Engineer: The target is an HNH endonuclease from Chlorobiaceae, possibly a single domain of it: MAYYRVGDPIVYHKPKSSTSPGPRAKDIYPLANGEHYHYVVDKFWKVTSVNNDGTIEVVTRTGKKHKLPVNDPNISKAHPLKQFLNRKRFPN

The starting nanobody, numbered sequentially along the chain like the target, is: QVQLVETGGGLVQAGGSLRLSCAASGNILSSFNNGWYRQAPGKQRELVAAIFTNGNTHYADSVQGRFTISRDNAKNAVYLQMNSLTPEDTAVYFCNAWPPGFSPFSERGMYWGQGTQVTVSS

Predicted complex (target, then binder):
């Protein structure tokens, strides 16, 4: 069971599908039904609330907010080195 | 982008049946493998059933012969028929989608639903 505190930096491993993956896309896989690709983009978010219903709230670099279950398999905690290397990608 | 929504959970007596549905937004399920997973309180999420893009299926030993996964590409939906339910099947059930060539046990980059509760009373 994962435990979070307000202010915790997280990495969200966001699945995407599009015709033109951007430069930050990883794990790019061509889909069978056209010229679409599946890929993953790492998003760097910060916990703003830990709720009693088993969810957390996070904020993106651009200020958007999301509510996530604490057991979402796409969440990982940012290791200290990853935090440092990506420090400009986190919200202030 | 792709969102997955599970329905069909609920309370059922032991020996009963339920059918779970997983509806996707966006017309991409036919390009993905799909799975049903479950997580009971205090336990890790486990794969219950998978249906691959080629139509082959896989089941956990604990559900083999009782559960059936199916997919309807025209409706962009995946189903889990659960028969002969026991209290040990009580869990939150999640559907997912992942691309061919990736492990169903990867913890990252898959599309996940938010889950539907199944409770089996004795």
């Amino acid at each position: 069971m994962a435990y979070y505190r307000v202010g915790d930096p997280i990495v969200y491993h966001k699945p995407k599908s599009s015709t033109s993956p951007g430069p930050r896309a990883k794990d790019i896989y061509p889909l069978a039904n056209g010229e679409h690709y599946h890929y993953v983009v790492d998003k760097f978010w910060k916990v703003t609330s830990v709720n009693n219903d088993g969810t957390i709230e996070v904020v993106t670099r651009t200020g958007k907010k999301h509510k996530l279950p604490v057991n979402d398999p796409n969440i990982s905690k940012a290791h200290p080195l990853k935090q440092f290397l990506n420090r400009k990608r986190f919200p202030n | 982008q792709v969102q997955l929504v599970e329905t069909g959970g609920g309370l059922v007596q032991a020996g009963g049946s339920l059918r779970l549905s997983c509806a996707a937004s966006g017309n991409i399920l036919s390009s993905f493998n799909n799975g049903w997973y479950r997580q009971a309180p205090g336990k890790q999420r486990e794969l219950v059933a998978a249906i691959f893009t080629n139509g082959n299926t896989h089941y956990a030993d604990s559900v083999q012969g009782r559960f059936t996964i199916s997919r309807d590409n025209a409706k962009n939906a995946v189903y889990l028929q659960m028969n002969s339910l026991t209290p040990e099947d009580t869990a939150v059930y999640f559907c997912n989608a992942w691309p061919p060539g990736f492990s169903p046990f990867s913890e990252r980059g898959m599309y996940w639903g938010q889950g539907t509760q199944v409770t089996v009373s004795s």

Analyst: All structures and binding outcomes here are computed, and none is measured.

Engineer: Does F to V at binder position 102, in CDR3, weaken binding?

Analyst: No, predicted binding looks unaffected. F102 rests against the target's D27 and Y29, while the smaller valine makes no lasting contact. The binder's Y111 also loses its hydrogen bond to the backbone of target K16. The ring at 102 seems dispensable, and the parent sequence, the best so far, stays unchanged.

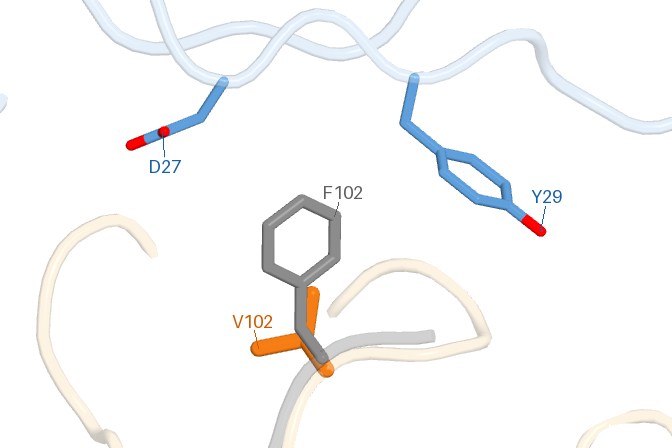
F to V at binder position 102 near target D27 and Y29, with the old side chain gray, the new one orange and target residues blue. These views use one predicted model apiece and draw its polar contacts as dashes; the text goes by what most predictions agree on, which may be fewer bonds.

Engineer: Does Y to Q at position 111, also in CDR3, favour binding or disfavour it?

Analyst: It strongly disfavours it in the prediction. The tyrosine lies against the target's P15, K16 and H38, and hydrogen-bonds to S17 and the backbone of K16 and S17. The variant has no reliable docked arrangement. Glutamine can hydrogen-bond, but probably cannot replace the ring's broad, rigid surface.

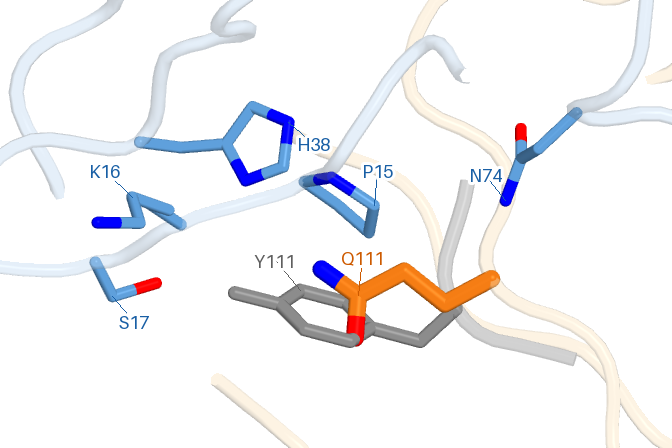
Y to Q at position 111, laid onto the parent's pose, with target P15, K16, S17 and H38.

Engineer: Does G to I at CDR3 position 109 leave the target bound more firmly than the parent sequence does?

Analyst: No, it is expected to be bound far less firmly. G109 hydrogen-bonds through its backbone to the target's H38 and N74, whereas the isoleucine variant cannot be placed with confidence. A branched side chain may prevent that close approach.

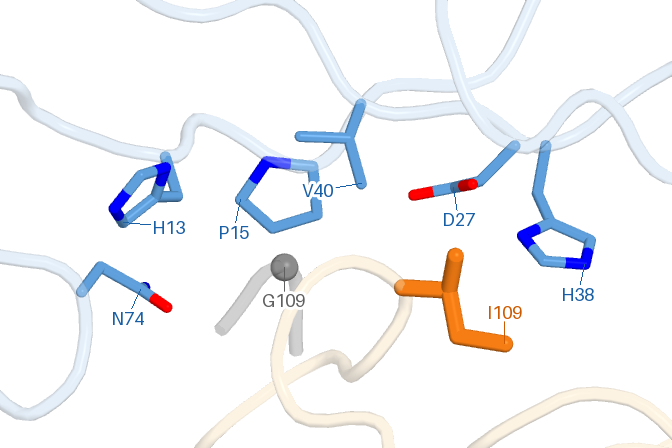
G to I at position 109, with target H13, H38, V40 and N74.

Engineer: Is the interaction likely to be reinforced by S to R at position 31 together with F to L at 32, in CDR1?

Analyst: No, it is likely undermined. In the parent, both residues touch the target's L31, and F32 also meets target H38. The variant's placement is uncertain. Either a long charged side chain beside that leucine or the loss of the ring could be responsible.

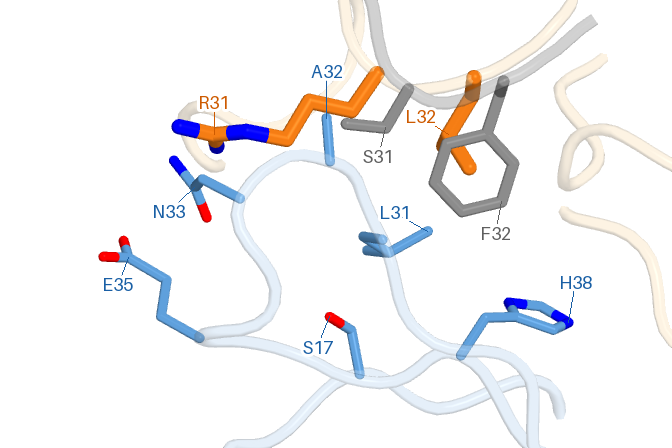
S to R at binder position 31 and F to L at 32, with target L31, N33 and H38.

Engineer: Do P to F at position 99 and Y to M at 111, both in CDR3, weaken binding?

Analyst: Yes, predicted binding falls sharply. P99 sits against the target's Y29 and H38, and Y111 covers target P15, K16 and H38. No dependable pose emerges for the variant. Methionine lacks tyrosine's ring and hydroxyl, and phenylalanine is bulkier than proline, but their effects cannot be separated.

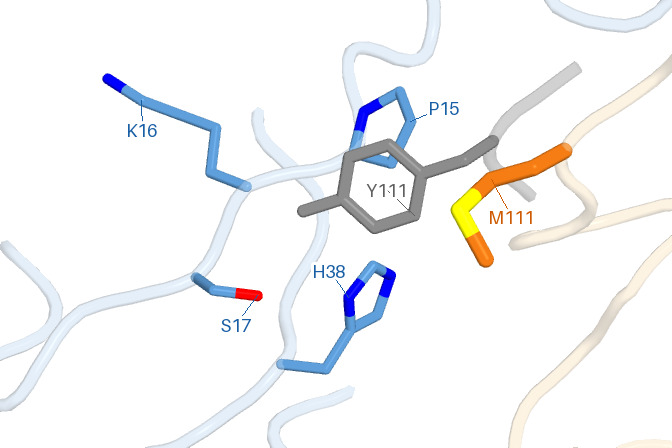
Y to M at position 111, with target P15, K16, S17 and H38.

Engineer: Does P to S at position 99 alone favour binding or disfavour it?

Analyst: It is predicted to disfavour it heavily, and the variant has no convincing pose. Proline offers the target's Y29 and H38 a compact nonpolar ring while restraining the start of CDR3. Small, polar serine plausibly gives up both the packing and the restraint.

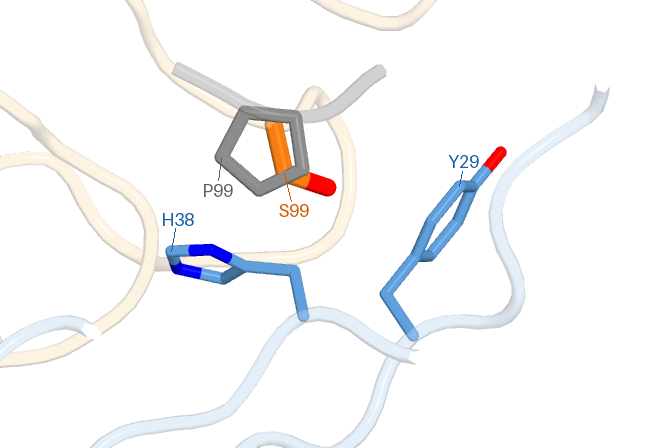
P to S at position 99, laid onto the parent's pose, with target Y29 and H38.

Engineer: With S to N at binder position 30, in CDR1, is the target held more firmly?

Analyst: No, about as firmly in the model. Neither serine nor asparagine keeps a contact with the target, so this polar exchange appears to fall outside the working interface. The substitution is not kept.

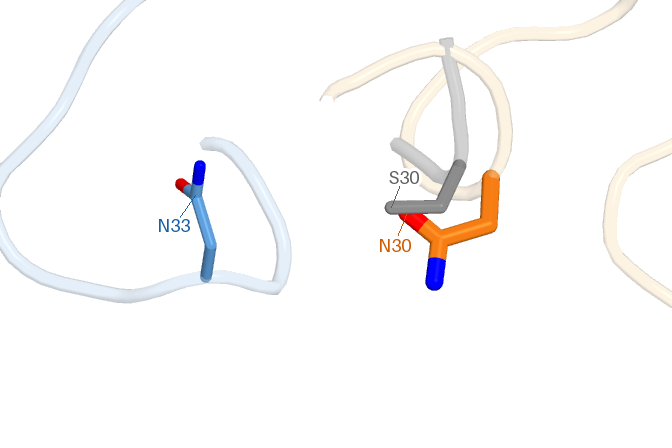
S to N at binder position 30, with target N33.

Engineer: Is E to Y at CDR3 position 107 likely to reinforce the interaction?

Analyst: Yes, it is likely reinforced, and this variant becomes the parent sequence. Glutamate and tyrosine both only graze the target's P73 and N74, so the contacts do not explain the gain. An uncharged aromatic ring may simply be a better neighbour for proline than a carboxylate is.

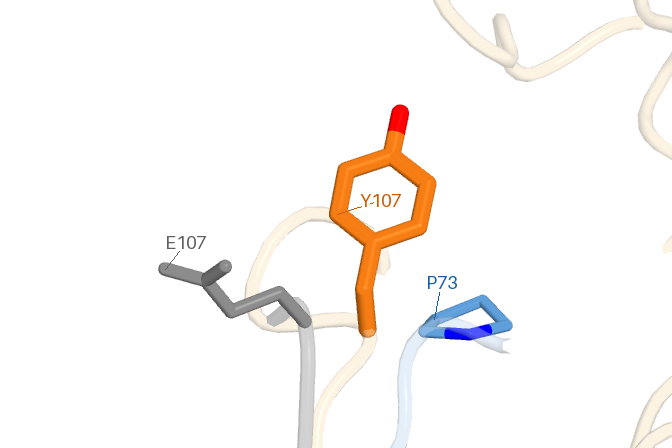
E to Y at position 107, with target P73.

Engineer: Do F to N at binder position 32 and Y to K at 111 weaken binding?

Analyst: Yes, greatly, according to the prediction. The parent's F32 meets target L31 and H38, while Y111 meets target P15, K16 and H38 and hydrogen-bonds to S17. The variant finds no trustworthy pose. It removes both rings flanking H38 and may put a positive charge near K16, though neither substitution can be singled out.

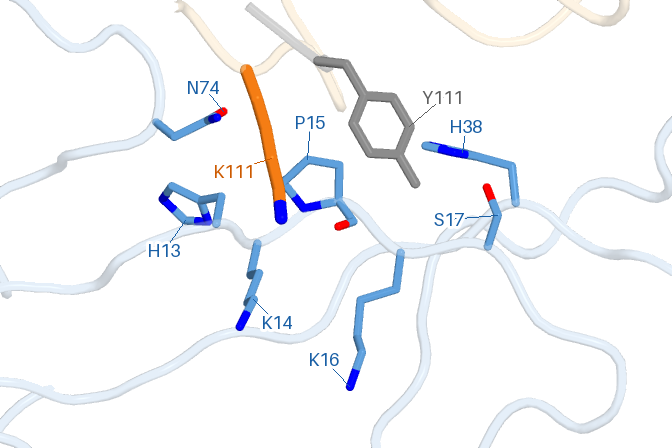
Y to K at position 111, laid onto the parent's pose, with target P15, K16, S17 and H38.

Engineer: Does F to W at binder position 32, with R to Q at CDR3 position 108, favour binding or disfavour it?

Analyst: The pair strongly disfavours it in the model. Tryptophan retains the contacts with target L31 and H38, but the binder's S31 loses touch with L31. Glutamine still lies against target H13, without the hydrogen bond that arginine makes in this parent. Crowding in CDR1, the missing bond or both could account for the drop.

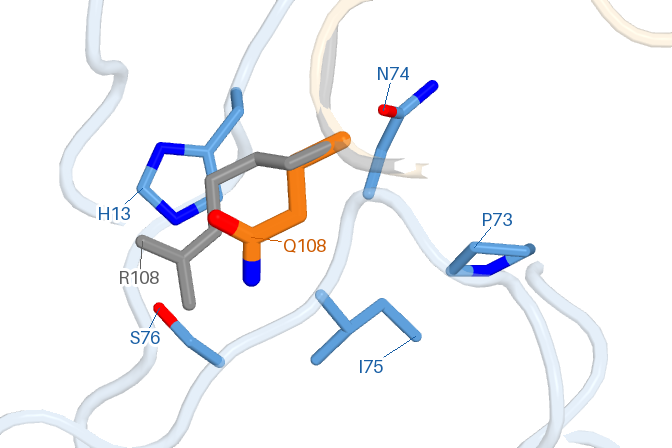
R to Q at position 108, with target H13, P73 and N74.

Engineer: Does F to L at position 102 give a firmer hold than the parent sequence has?

Analyst: No, the computed hold is about the same, and the parent stays. Leucine keeps phenylalanine's contact with target Y29 and gives up target D27. As with valine, a smaller nonpolar side chain seems sufficient.

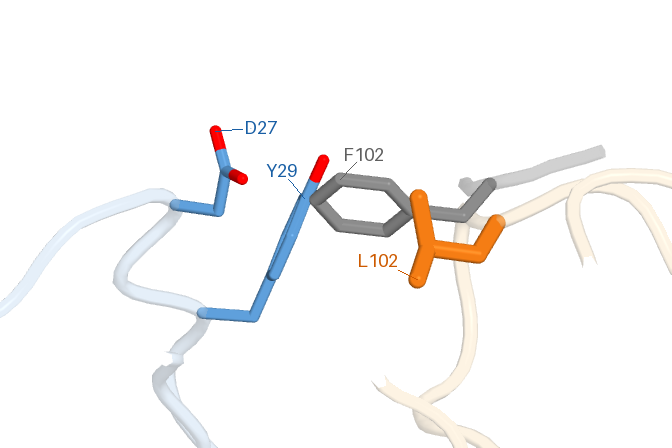
F to L at position 102, with target D27 and Y29.

Engineer: Is the interaction likely to be reinforced by Y to N at position 111?

Analyst: No, it is likely undermined severely, with no reliable pose. Asparagine is probably too short and polar to cover the target's P15, K16 and H38 while reaching S17 as tyrosine does. Like glutamine, it suggests that hydrogen-bonding ability alone is not enough here.

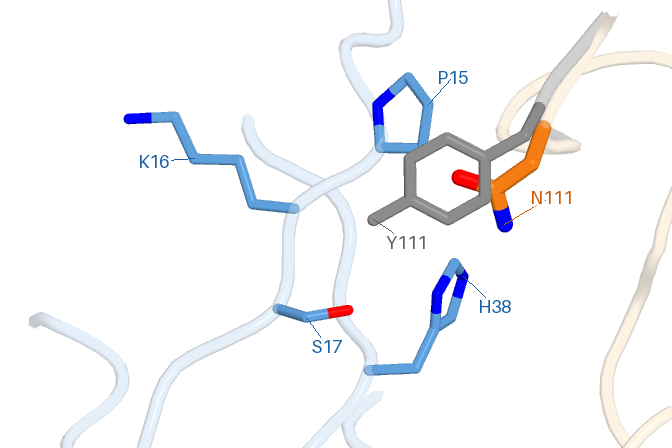
Y to N at position 111, with target P15, K16, S17 and H38.

Engineer: Do F to A at position 102 and M to R at 110, both in CDR3, weaken binding?

Analyst: No, they strengthen predicted binding greatly, and both enter the parent sequence. Alanine keeps the contact with target Y29 but not D27. Arginine retains methionine's backbone hydrogen bond to target N74 and shows no new contact of its own.

The gains appear elsewhere: binder S31 hydrogen-bonds to target N33, binder Y107 settles against target P73, and binder P100 switches from target Y29 to L31. The loops may be seating differently, but neither substitution is tested alone, so the credit belongs to the pair.

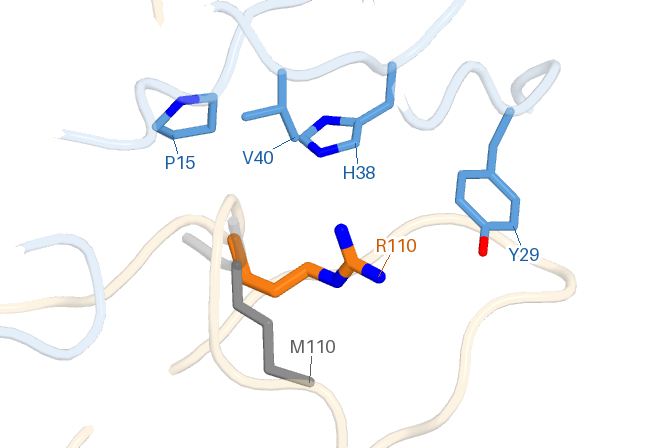
M to R at position 110, with target P15, Y29, H38 and V40.

Engineer: Does G to H at position 109 favour binding or disfavour it?

Analyst: It is expected to disfavour it strongly. Glycine's backbone still bonds to target H38 and N74 in this parent, but the histidine variant has no settled placement. A flat, polar ring seems no easier to accommodate than isoleucine.

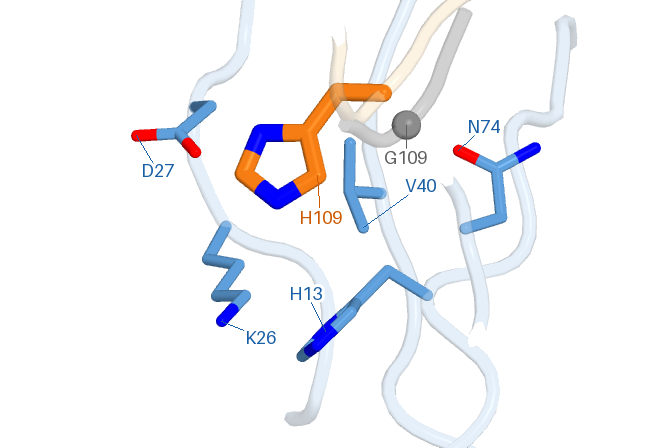
G to H at position 109, with target H13, D27, V40 and N74.

Engineer: Do S to Y at binder position 31 and Y to D at 111 leave the target more firmly bound?

Analyst: No, far less firmly in the prediction, and the pose is uncertain. Tyrosine is much larger than the serine that touches target L31 and bonds to target N33. Aspartate puts a short, charged group where a ring covers target P15, K16 and H38. Earlier variants make position 111 a suspect, but 31 may contribute.

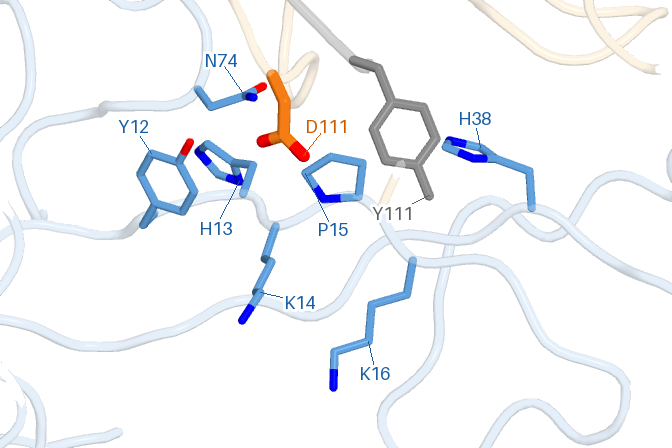
Y to D at position 111, laid onto the parent's pose, with target P15, K16 and H38.

Engineer: Is Y to L at position 111 likely to reinforce the interaction?

Analyst: No, it is likely undermined by a wide margin. Leucine still touches target P15 and H38, but loses target K16 and the hydrogen bonds to S17. Binder S31 loses its bond to target N33, and binder A102 leaves target Y29. Binder P100 returns from target L31 to Y29, and framework Q39 gains contact with target N71. Nonpolar bulk apparently does only part of tyrosine's job.

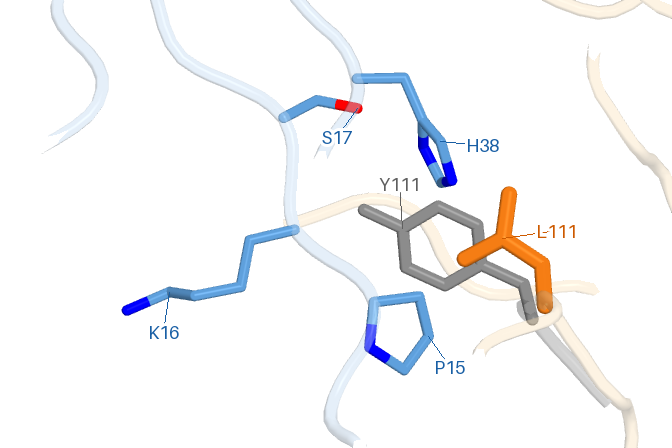
Y to L at position 111, with target P15, K16, S17 and H38.

Engineer: Does G to E at position 109 weaken binding?

Analyst: Yes, predicted binding drops steeply, and no credible pose remains. Glutamate adds bulk and charge where glycine's backbone meets target H38 and N74. Since isoleucine and histidine also fare badly, charge is unlikely to be the whole explanation.

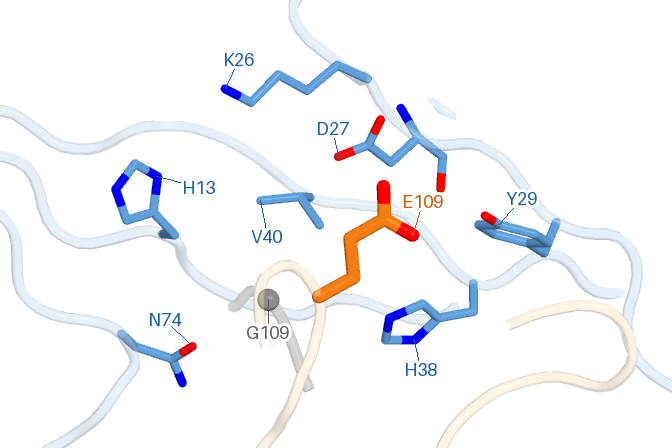
G to E at position 109, laid onto the parent's pose, with target D27, H38, V40 and N74.

Engineer: Does S to T at binder position 31 favour binding or disfavour it?

Analyst: Neither, the model suggests, so serine stays. Threonine rests against target N33 but loses serine's hydrogen bond to it and the contact with target L31. Either that bond matters little or the new packing compensates.

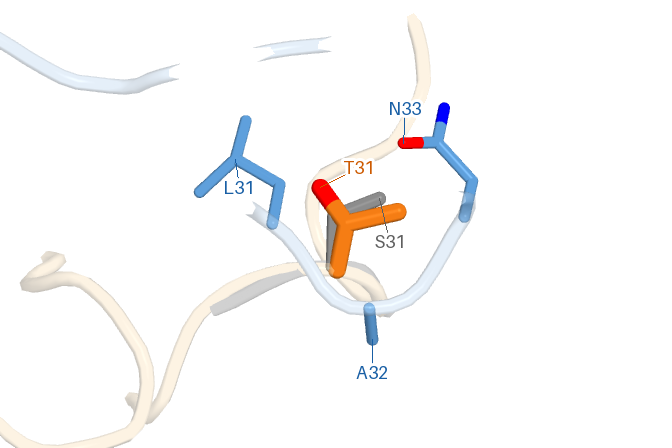
S to T at binder position 31, with target L31, A32 and N33.

Engineer: With G to N at position 109, is the target bound more firmly than by the parent sequence?

Analyst: No, it is predicted to be bound much less firmly, without a dependable pose. Asparagine can often adopt backbone angles typical of glycine, yet does not serve here. That suggests there is little room for a side chain where the backbone bonds to target H38 and N74, though a need for glycine's flexibility remains possible.

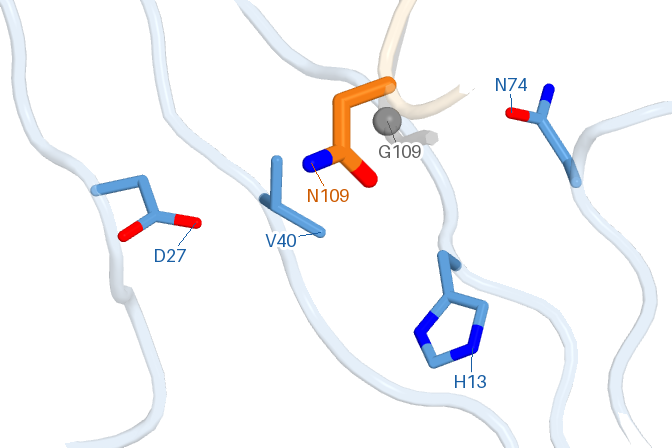
G to N at position 109, with target H13, D27, V40 and N74.

Engineer: Which design is best overall?

Analyst: The one combining E to Y at 107, F to A at 102 and M to R at 110. It has a confidently modelled interface and far better predicted binding than the start.

Its sequence is: QVQLVETGGGLVQAGGSLRLSCAASGNILSSFNNGWYRQAPGKQRELVAAIFTNGNTHYADSVQGRFTISRDNAKNAVYLQMNSLTPEDTAVYFCNAWPPGASPFSYRGRYWGQGTQVTVSS

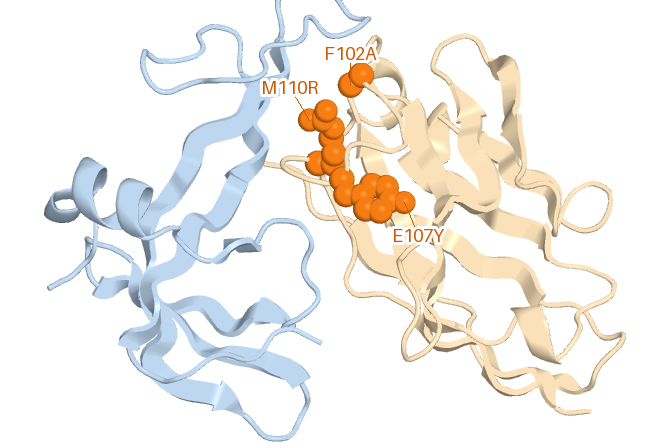
The whole final complex, with the target pale blue, the binder pale orange and the side chains that differ from the start as orange spheres.

Engineer: What does this target want from a binder?

Analyst: The predictions favour a CDR3 lying close to the target's H38 and N74, with glycine at 109 and backbone hydrogen bonds from 109 and 110. They favour tyrosine at 111, combining a ring against target P15, K16 and H38 with hydrogen bonding to S17, and proline at 99 against target Y29 and H38.

The predicted gains come from tyrosine at 107, beside target P73, and from alanine at 102 paired with arginine at 110. Binder position 31 accepts small serine or threonine near target N33, position 30 tolerates asparagine, and 102 needs no ring.

Binder F32, against target L31 and H38, and R108, against target H13, are sensible to keep, although they change only in paired substitutions. Framework R45 and W112 meet target P73, with R45 also bonding to the backbone of target N71, but neither is varied.

Above all, the predictions argue against adding a side chain at 109, loosening the proline at 99, or replacing Y111 with a residue that offers only polarity or only nonpolar bulk.